The target is a DUF2188 domain-containing protein from Cellulomonadaceae.

Target sequence: MEVLGREEATMVQVHTIHDGGQWRNRVDGLQQGTAYDDRSCAVAAGRLIVSELGGTFYGHDVDGHVVESWASSARPRRETVTARYTA

Starting minibinder sequence: SEKARRQKSLMIEYINLYVLIKSVADKIIDNNELEKVPKFTNAVKQFDSVFSKLDLEGLSKQHREAMLRLREEVKIITGAVTAHVKRQAALQ

A model of the two together, with the target as the first chain:
Amino acid sequence: MEVLGREEATMVQVHTIHDGGQWRNRVDGLQQGTAYDDRSCAVAAGRLIVSELGGTFYGHDVDGHVVESWASSARPRRETVTARYTA
Amino acid sequence: SEKARRQKSLMIEYINLYVLIKSVADKIIDNNELEKVPKFTNAVKQFDSVFSKLDLEGLSKQHREAMLRLREEVKIITGAVTAHVKRQAALQ
């Protein structure tokens, strides 16, 4: 309890979950409308939400177990989109 | 506040749409799934709609800069999809 950072308590908490054969993100308990067929896409979205807004991320497997987690401040490390799409 | 909560919700939707746009673009370009172009176009339209609802001056500098960066990235991605589709049409 006392080891939790106050920044985590004031920022978003994102869970990537499996629901009805698709993957979605739940942010601060509110399930987002966007659904992904691929878990990796949902995880990428959830991680980017945390990277951009600050907070914690929990990735669940199909059985509901948390299999990955991390925390970030609101300052994401970005790969260059320009290099990927213009080369 | 309710305004802040709404803006946070819009930023989250915006980020989800960005990732969807990238994912669909990659399928079009890398896998030549040209039937996905309407889905790509619709996702970009929704992304632009959400952007229009963001109160950029009311966001923190950090969040505003992030939303603007994602918008620029979508413009680049859209250009790449357009160029790919043109190249495939020219091969017909």

All structures and effects on binding described here are a prediction model's estimates, plausible but never measured.

The first round makes the replacement I12L in binder helix 1, and the calculation disfavors it. Isoleucine lies against the target's V27, Q32, I49 and L53, whereas leucine keeps V27 and I49 but loses Q32 and L53. Since both side chains are hydrophobic and equal in size, the position of the branch probably matters. The starting design remains the reference, the best design so far, on which each round is built and against which it is judged.

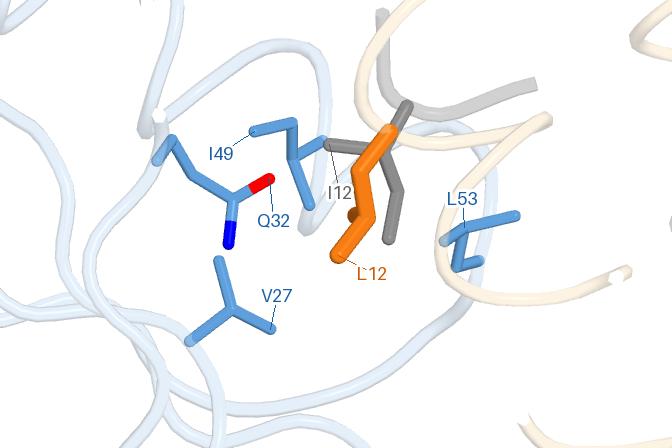
I12L beside target V27, Q32, I49 and L53, with the old side chain in gray, the new one in orange and target residues in blue. Here and below, any dashes link polar atoms that lie close in one sampled model; the description keeps to bonds found in a majority of the models.

M11E, one position earlier, is strongly disfavored. The methionine rests against target L53, and with glutamate the model finds no reliable placement for the binder. A charge beside a hydrophobic patch may be costly to strip of water, although there are no new contacts from which to confirm this. The replacement is dropped.

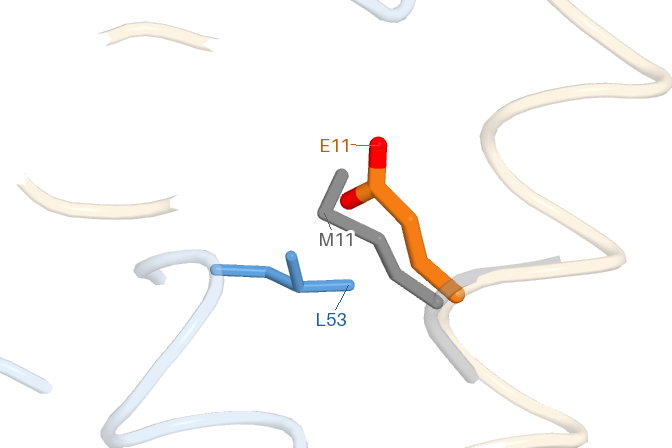
M11E with target L53.

The calculation is indifferent to R69E, in helix 3. Reversing the charge removes a salt bridge to target E52 and leaves the glutamate just grazing target R78, while binder H63 gains a hydrogen bond to the backbone of E52. Either the bridge contributes little or the new bond makes up for it. The reference is unchanged.

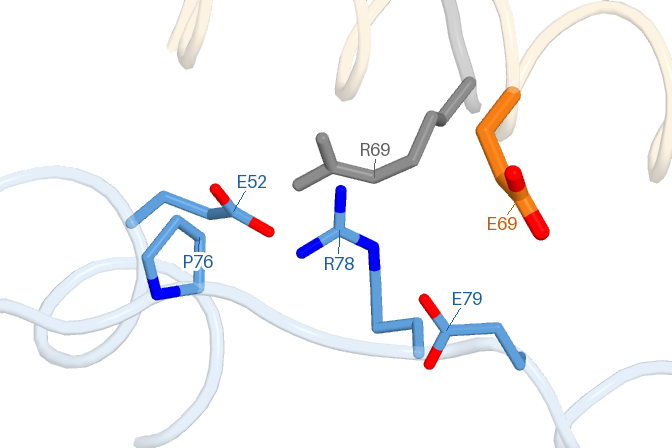
R69E with target E52, P76, R78 and E79.

M11V comes out level with the reference and is not retained. The shorter valine only brushes target L53, so close packing from binder position 11 appears dispensable. This suggests that the trouble with M11E lies in what glutamate brings, most likely its charge, more than in the loss of methionine.

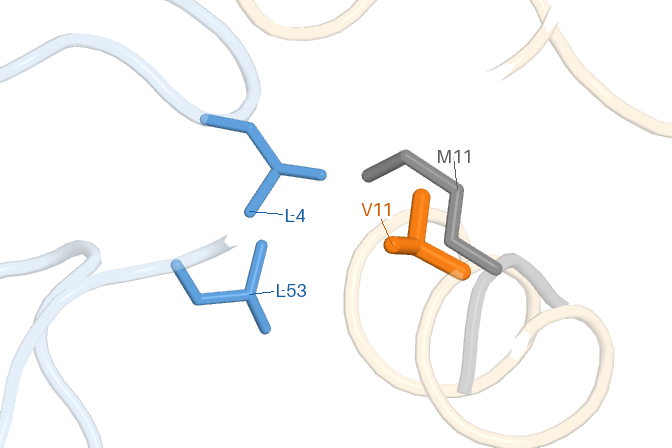
M11V with target L4 and L53.

The paired replacement K8R/R69Q is favored and becomes the reference. In helix 1, arginine preserves the lysine's salt bridge to target D28 and adds a hydrogen bond to the backbone of target A9, as its broad guanidinium group allows. In helix 3, glutamine gives up the bridge to target E52 and makes only glancing contact with target R78. The added hydrogen bond is a plausible cause, but neither replacement is tested alone.

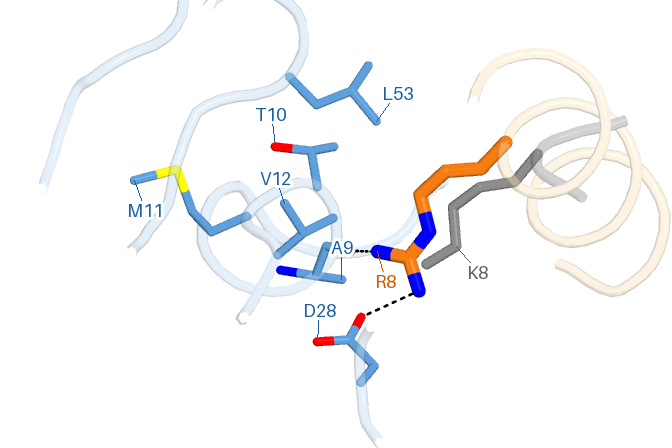
K8R with target A9, T10, D28 and L53 among the surrounding residues.

A66F, in helix 3, is also favored by the calculation. Alanine scarcely reaches target E52, whereas the phenylalanine ring lies against both L48 and E52 on the target helix. Binder H63 trades its contact with target L53 for packing and a hydrogen bond with E52, and binder Y18 gains a hydrogen bond to target R78. The ring probably helps by covering the leucine and the nonpolar stem of the glutamate. A66F joins K8R/R69Q in the reference.

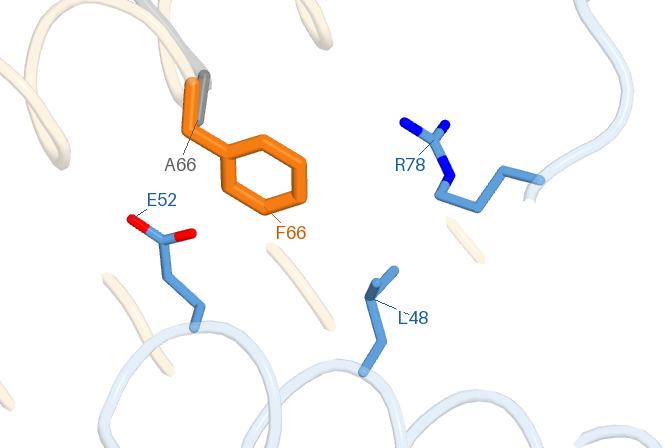
A66F with target L48, E52 and R78.

E13L/S60N makes no appreciable difference and is set aside. Binder position 13 exchanges a marginal contact with target Q32 for an equally marginal one with T34, and position 60, in a loop, has no lasting contact in either form. A salt bridge to target D37 passes from binder K39 to K27. Both replaced positions seem too peripheral to matter here.

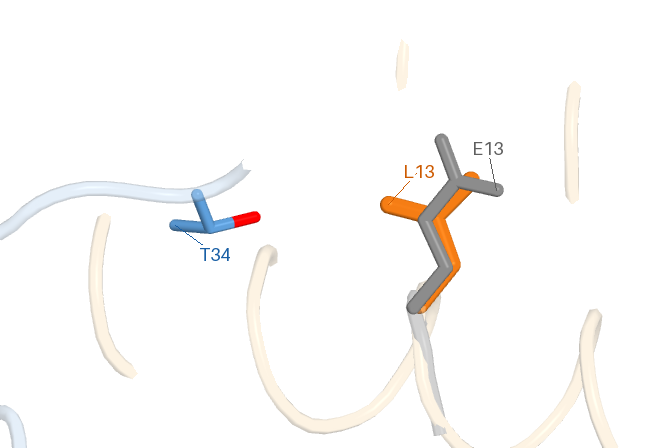
E13L with target T34.

S1N is neither favored nor disfavored, and the reference stands. Neither serine nor asparagine engages the target steadily from the binder's amino terminus. A hydrogen bond from binder R8 to the backbone of target M11 disappears without evident cost.

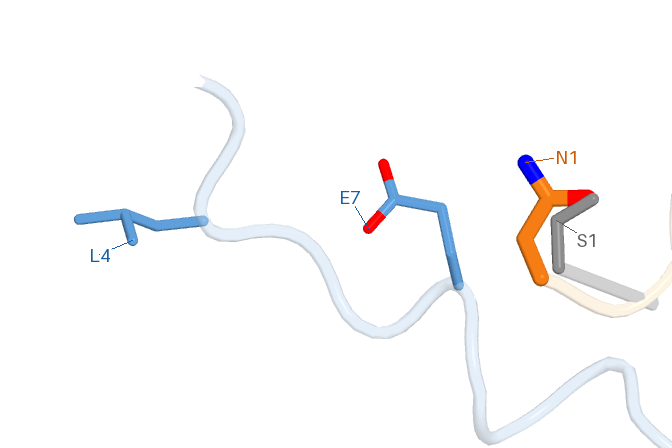
S1N with target L4 and E7.

With D26E, in helix 1, the outcome is again neutral. The longer acid keeps the salt bridge to target R84 but loses the aspartate's hydrogen bond to target Y85. The hydrogen bonds from binder R8 to the backbone of target M11 and from binder Y18 to target R78 also lapse, which suggests that these bonds carry little weight. Aspartate stays.

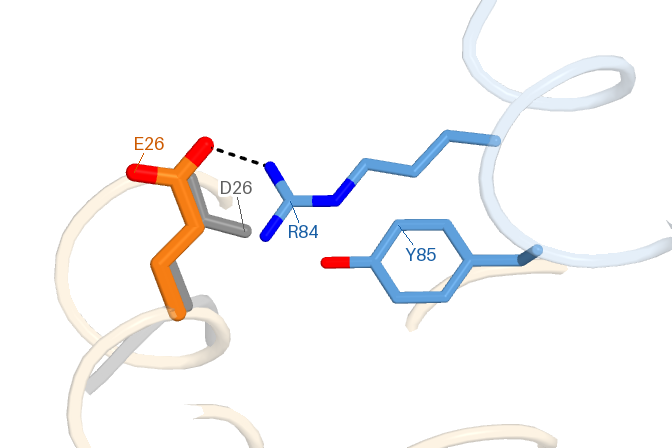
D26E with target R84 and Y85.

The next round combines Y18V/E73W, and the calculation rates it about equal to the reference. Valine in helix 1 loses the tyrosine's contact with target L48 and its hydrogen bond to target R78. Tryptophan in helix 3 forfeits the glutamate's salt bridge to R78 but extends its packing from target V81 onto T82. A loss at one site may offset a gain at the other, or both may be minor. Neither is carried forward.

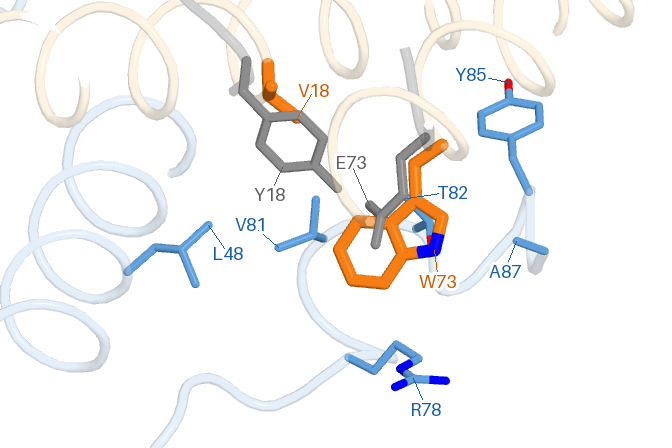
Y18V/E73W with target L48, R78, V81, T82, Y85 and A87.

E13K/V19K is disfavored by a wide margin and discarded. In the reference, binder E13 only skims target Q32, while binder V19 nestles among the target's Y36, C41 and A45. With both lysines present, no dependable complex is predicted. A long, charged side chain in the valine's nonpolar niche is the likelier cause, given that position 13 has already accepted leucine, but a contribution from E13K cannot be excluded.

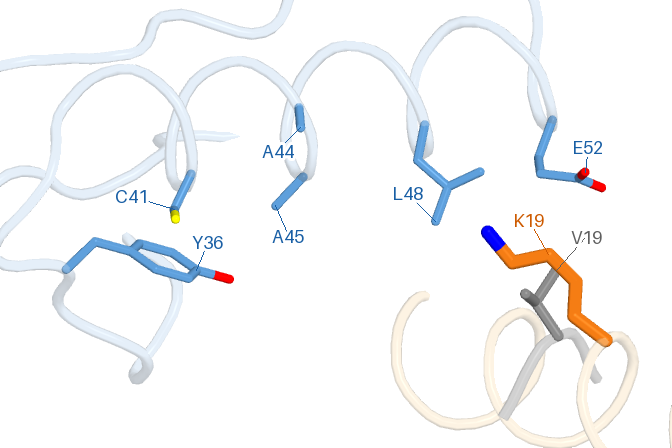
V19K with target Y36, C41, A44, A45, L48 and E52.

L20F/K22G, both in helix 1, leaves the assessment where it was. Phenylalanine lies on target T34 and Y36 just as leucine does. Glycine removes a positive charge from the vicinity of target R78 and makes only faint contact with target Y85. Any relief of repulsion might be offset by glycine's poor tendency to form helices, though the round cannot separate these effects. The pair is not adopted.

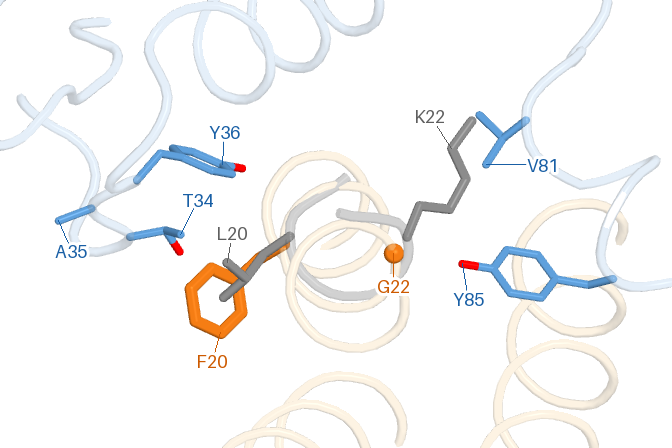
L20F/K22G with target T34, A35, Y36, V81 and Y85.

K22R likewise draws no preference from the calculation, so lysine remains. The arginine is not held close to target R78 as the lysine is, and it lightly touches target V81 and Y85. Since neither glycine nor arginine brings a gain, the proximity of like charges is probably a small burden at most.

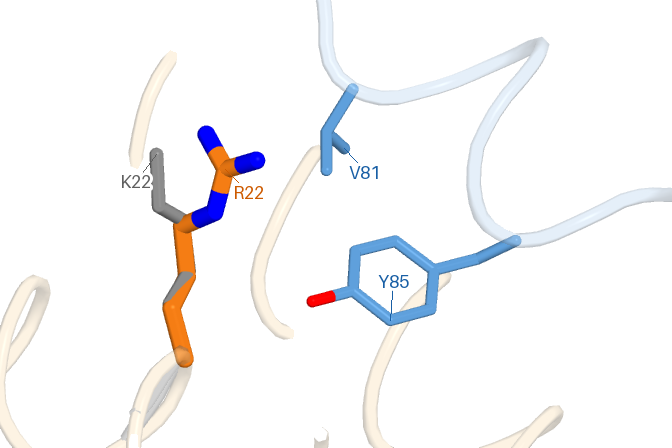
K22R with target V81 and Y85.

The calculation favors N16Q, in the middle of helix 1. Asparagine hydrogen-bonds to target N25 and Y36 and lies against T34. Glutamine keeps the N25 bond, the T34 contact and a backbone hydrogen bond to Y36, and it trades the side-chain bond to Y36 for packing against target Q32 and I49. The binder shifts, and its Y18 and D26 lose their polar links to target R78, R84 and Y85. The extra methylene appears to fill the space between the target's loop and helix more fully. N16Q enters the reference.

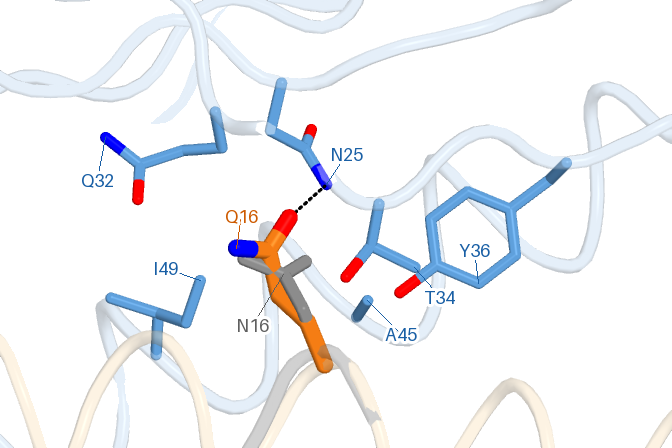
N16Q with target N25, Q32, T34, Y36, A45 and I49.

R8Q/L17F fares about as well as the new reference and is not kept. Glutamine retains contact with target L53 but loses the arginine's contact with T10 and its salt bridge to D28, while binder position 17 stays at the fringe of target T34. Binder D26 regains its links to target R84 and Y85, which may compensate. The D28 bridge thus seems inessential in this setting, a reason for caution in crediting K8R with the earlier gain.

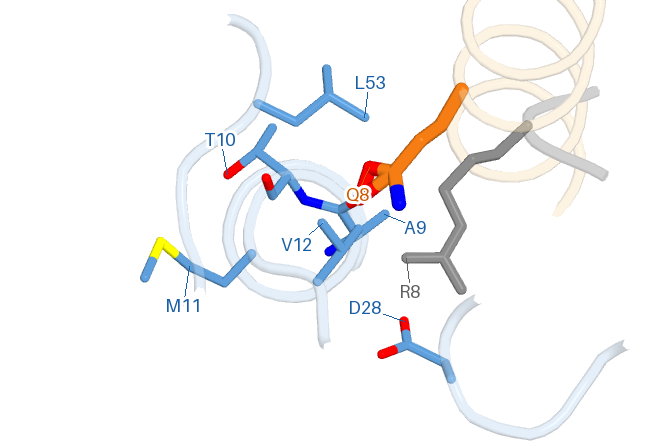
R8Q with target A9, T10, D28 and L53 among the surrounding residues.

L20I/H63G is disfavored, and the reference holds. Isoleucine preserves the leucine's contacts with target T34 and Y36, but glycine loses the histidine's hydrogen bond and nearly all its contact with target E52. The binder moves, separating its R8, S23 and K39 from target T10, C41 and D37, respectively, although it gains contacts with target R84 and Y85. Losing the histidine, perhaps with some loosening of helix 3 by glycine, is the more obvious explanation, but the altered branching at position 20 may share in it.

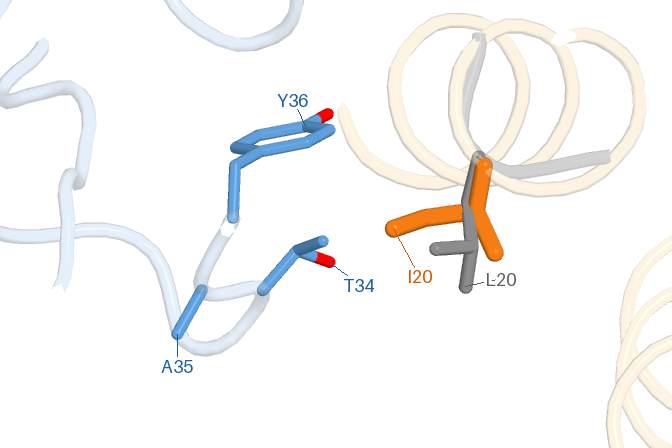
L20I with target T34, A35 and Y36, the old binder superimposed on the new pose.

Q16E has no clear effect in the calculation and is passed over. Glutamate, nearly identical in shape to glutamine, keeps the hydrogen bond to target N25, the packing against Q32 and T34, and the backbone bond to Y36. It loses contact with target I49, while binder D26 reconnects with target R84 and Y85 and binder I29 meets Y85. The partly polar surroundings of position 16 may explain why a charge is tolerated there.

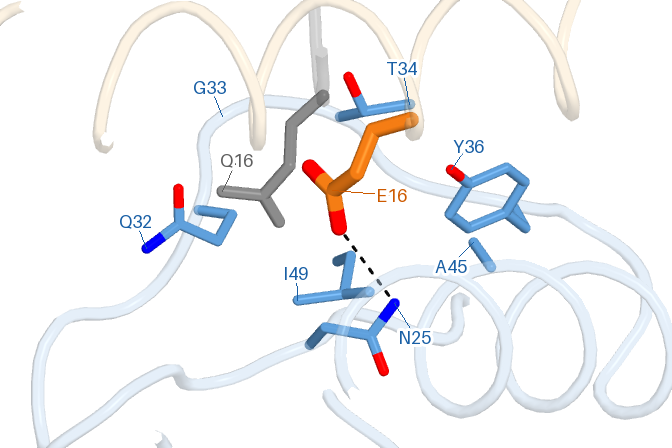
Q16E with target N25, Q32, G33, T34, Y36, A45 and I49.

For L17Y the calculation shows no preference either, and leucine stays. Tyrosine, like leucine, only grazes target T34. The binder shifts and its Y18 and D26 recover their links to target R78, R84 and Y85, with no net benefit. As with phenylalanine earlier, an aromatic ring at position 17 seems to find little surface to cover.

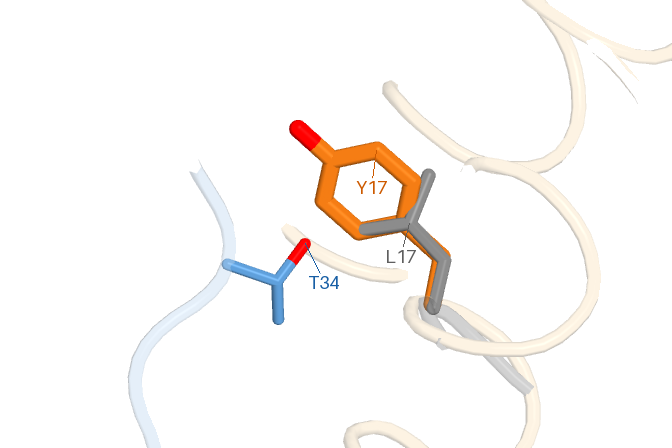
L17Y with target T34, the old binder superimposed on the new pose.

Q16M is on a par with the reference and does not displace it. Methionine replaces the hydrogen bond to target N25 with simple contact, lies against target Q32, T34, Y36 and I49, and keeps the backbone bond to Y36. Glutamine, glutamate and methionine thus fare alike despite their different chemistry. All are longer than asparagine and all reach Q32, so the advantage of N16Q probably comes from reach and filling more than from a particular side-chain hydrogen bond.

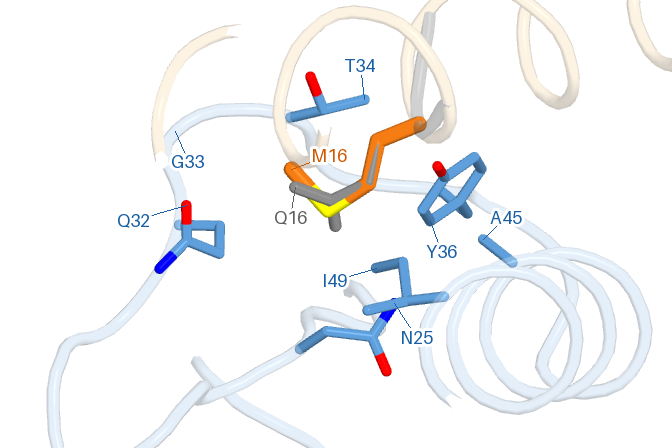
Q16M with target N25, Q32, T34, Y36 and I49, the old binder superimposed on the new pose.

The best design overall carries K8R/N16Q/A66F/R69Q. The calculation strongly favors it over the starting design and predicts its interface with confidence.

Final sequence: SEKARRQRSLMIEYIQLYVLIKSVADKIIDNNELEKVPKFTNAVKQFDSVFSKLDLEGLSKQHREFMLQLREEVKIITGAVTAHVKRQAALQ

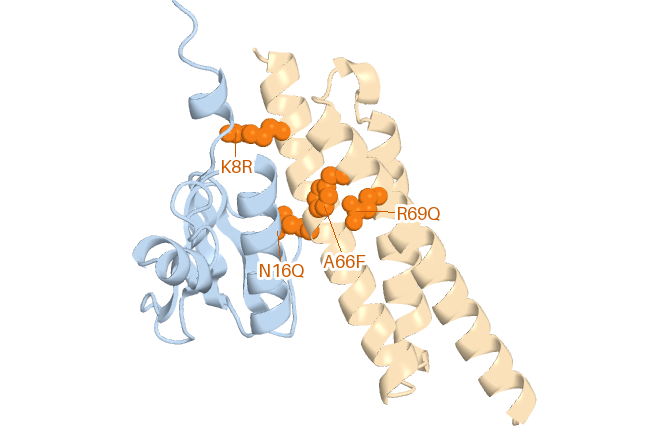
The whole final complex, with the target in pale blue, the binder in pale orange and the side chains that differ from the start as orange spheres.

Against this target, the predictions favor a binder whose helix 1 lays well-fitted nonpolar side chains along the target helix from C41 to L53 and the adjoining strand and loop. Binder position 12 prefers isoleucine to leucine, I15 covers target L48, I49 and E52, and the small V19 occupies the niche formed by target Y36, C41 and A45. Binder position 16 does best with a side chain long enough to reach target Q32, whether glutamine, glutamate or methionine, and position 20 accepts leucine or phenylalanine against target T34 and Y36. On helix 3, phenylalanine at position 66 is favored over alanine for covering target L48 and E52, and the nearby binder H63 appears worth keeping.

Salt bridges from binder R8, K27 and K39 to target D28, D38 and D37, respectively, border this core, but such peripheral links, like those to target R78, R84 and Y85, often come and go with little change in predicted binding. What the predictions advise against is a negative charge at binder position 11 beside target L53, altered branching at position 12 and, on the less direct evidence of paired replacements, lysine at position 19 or glycine at position 63.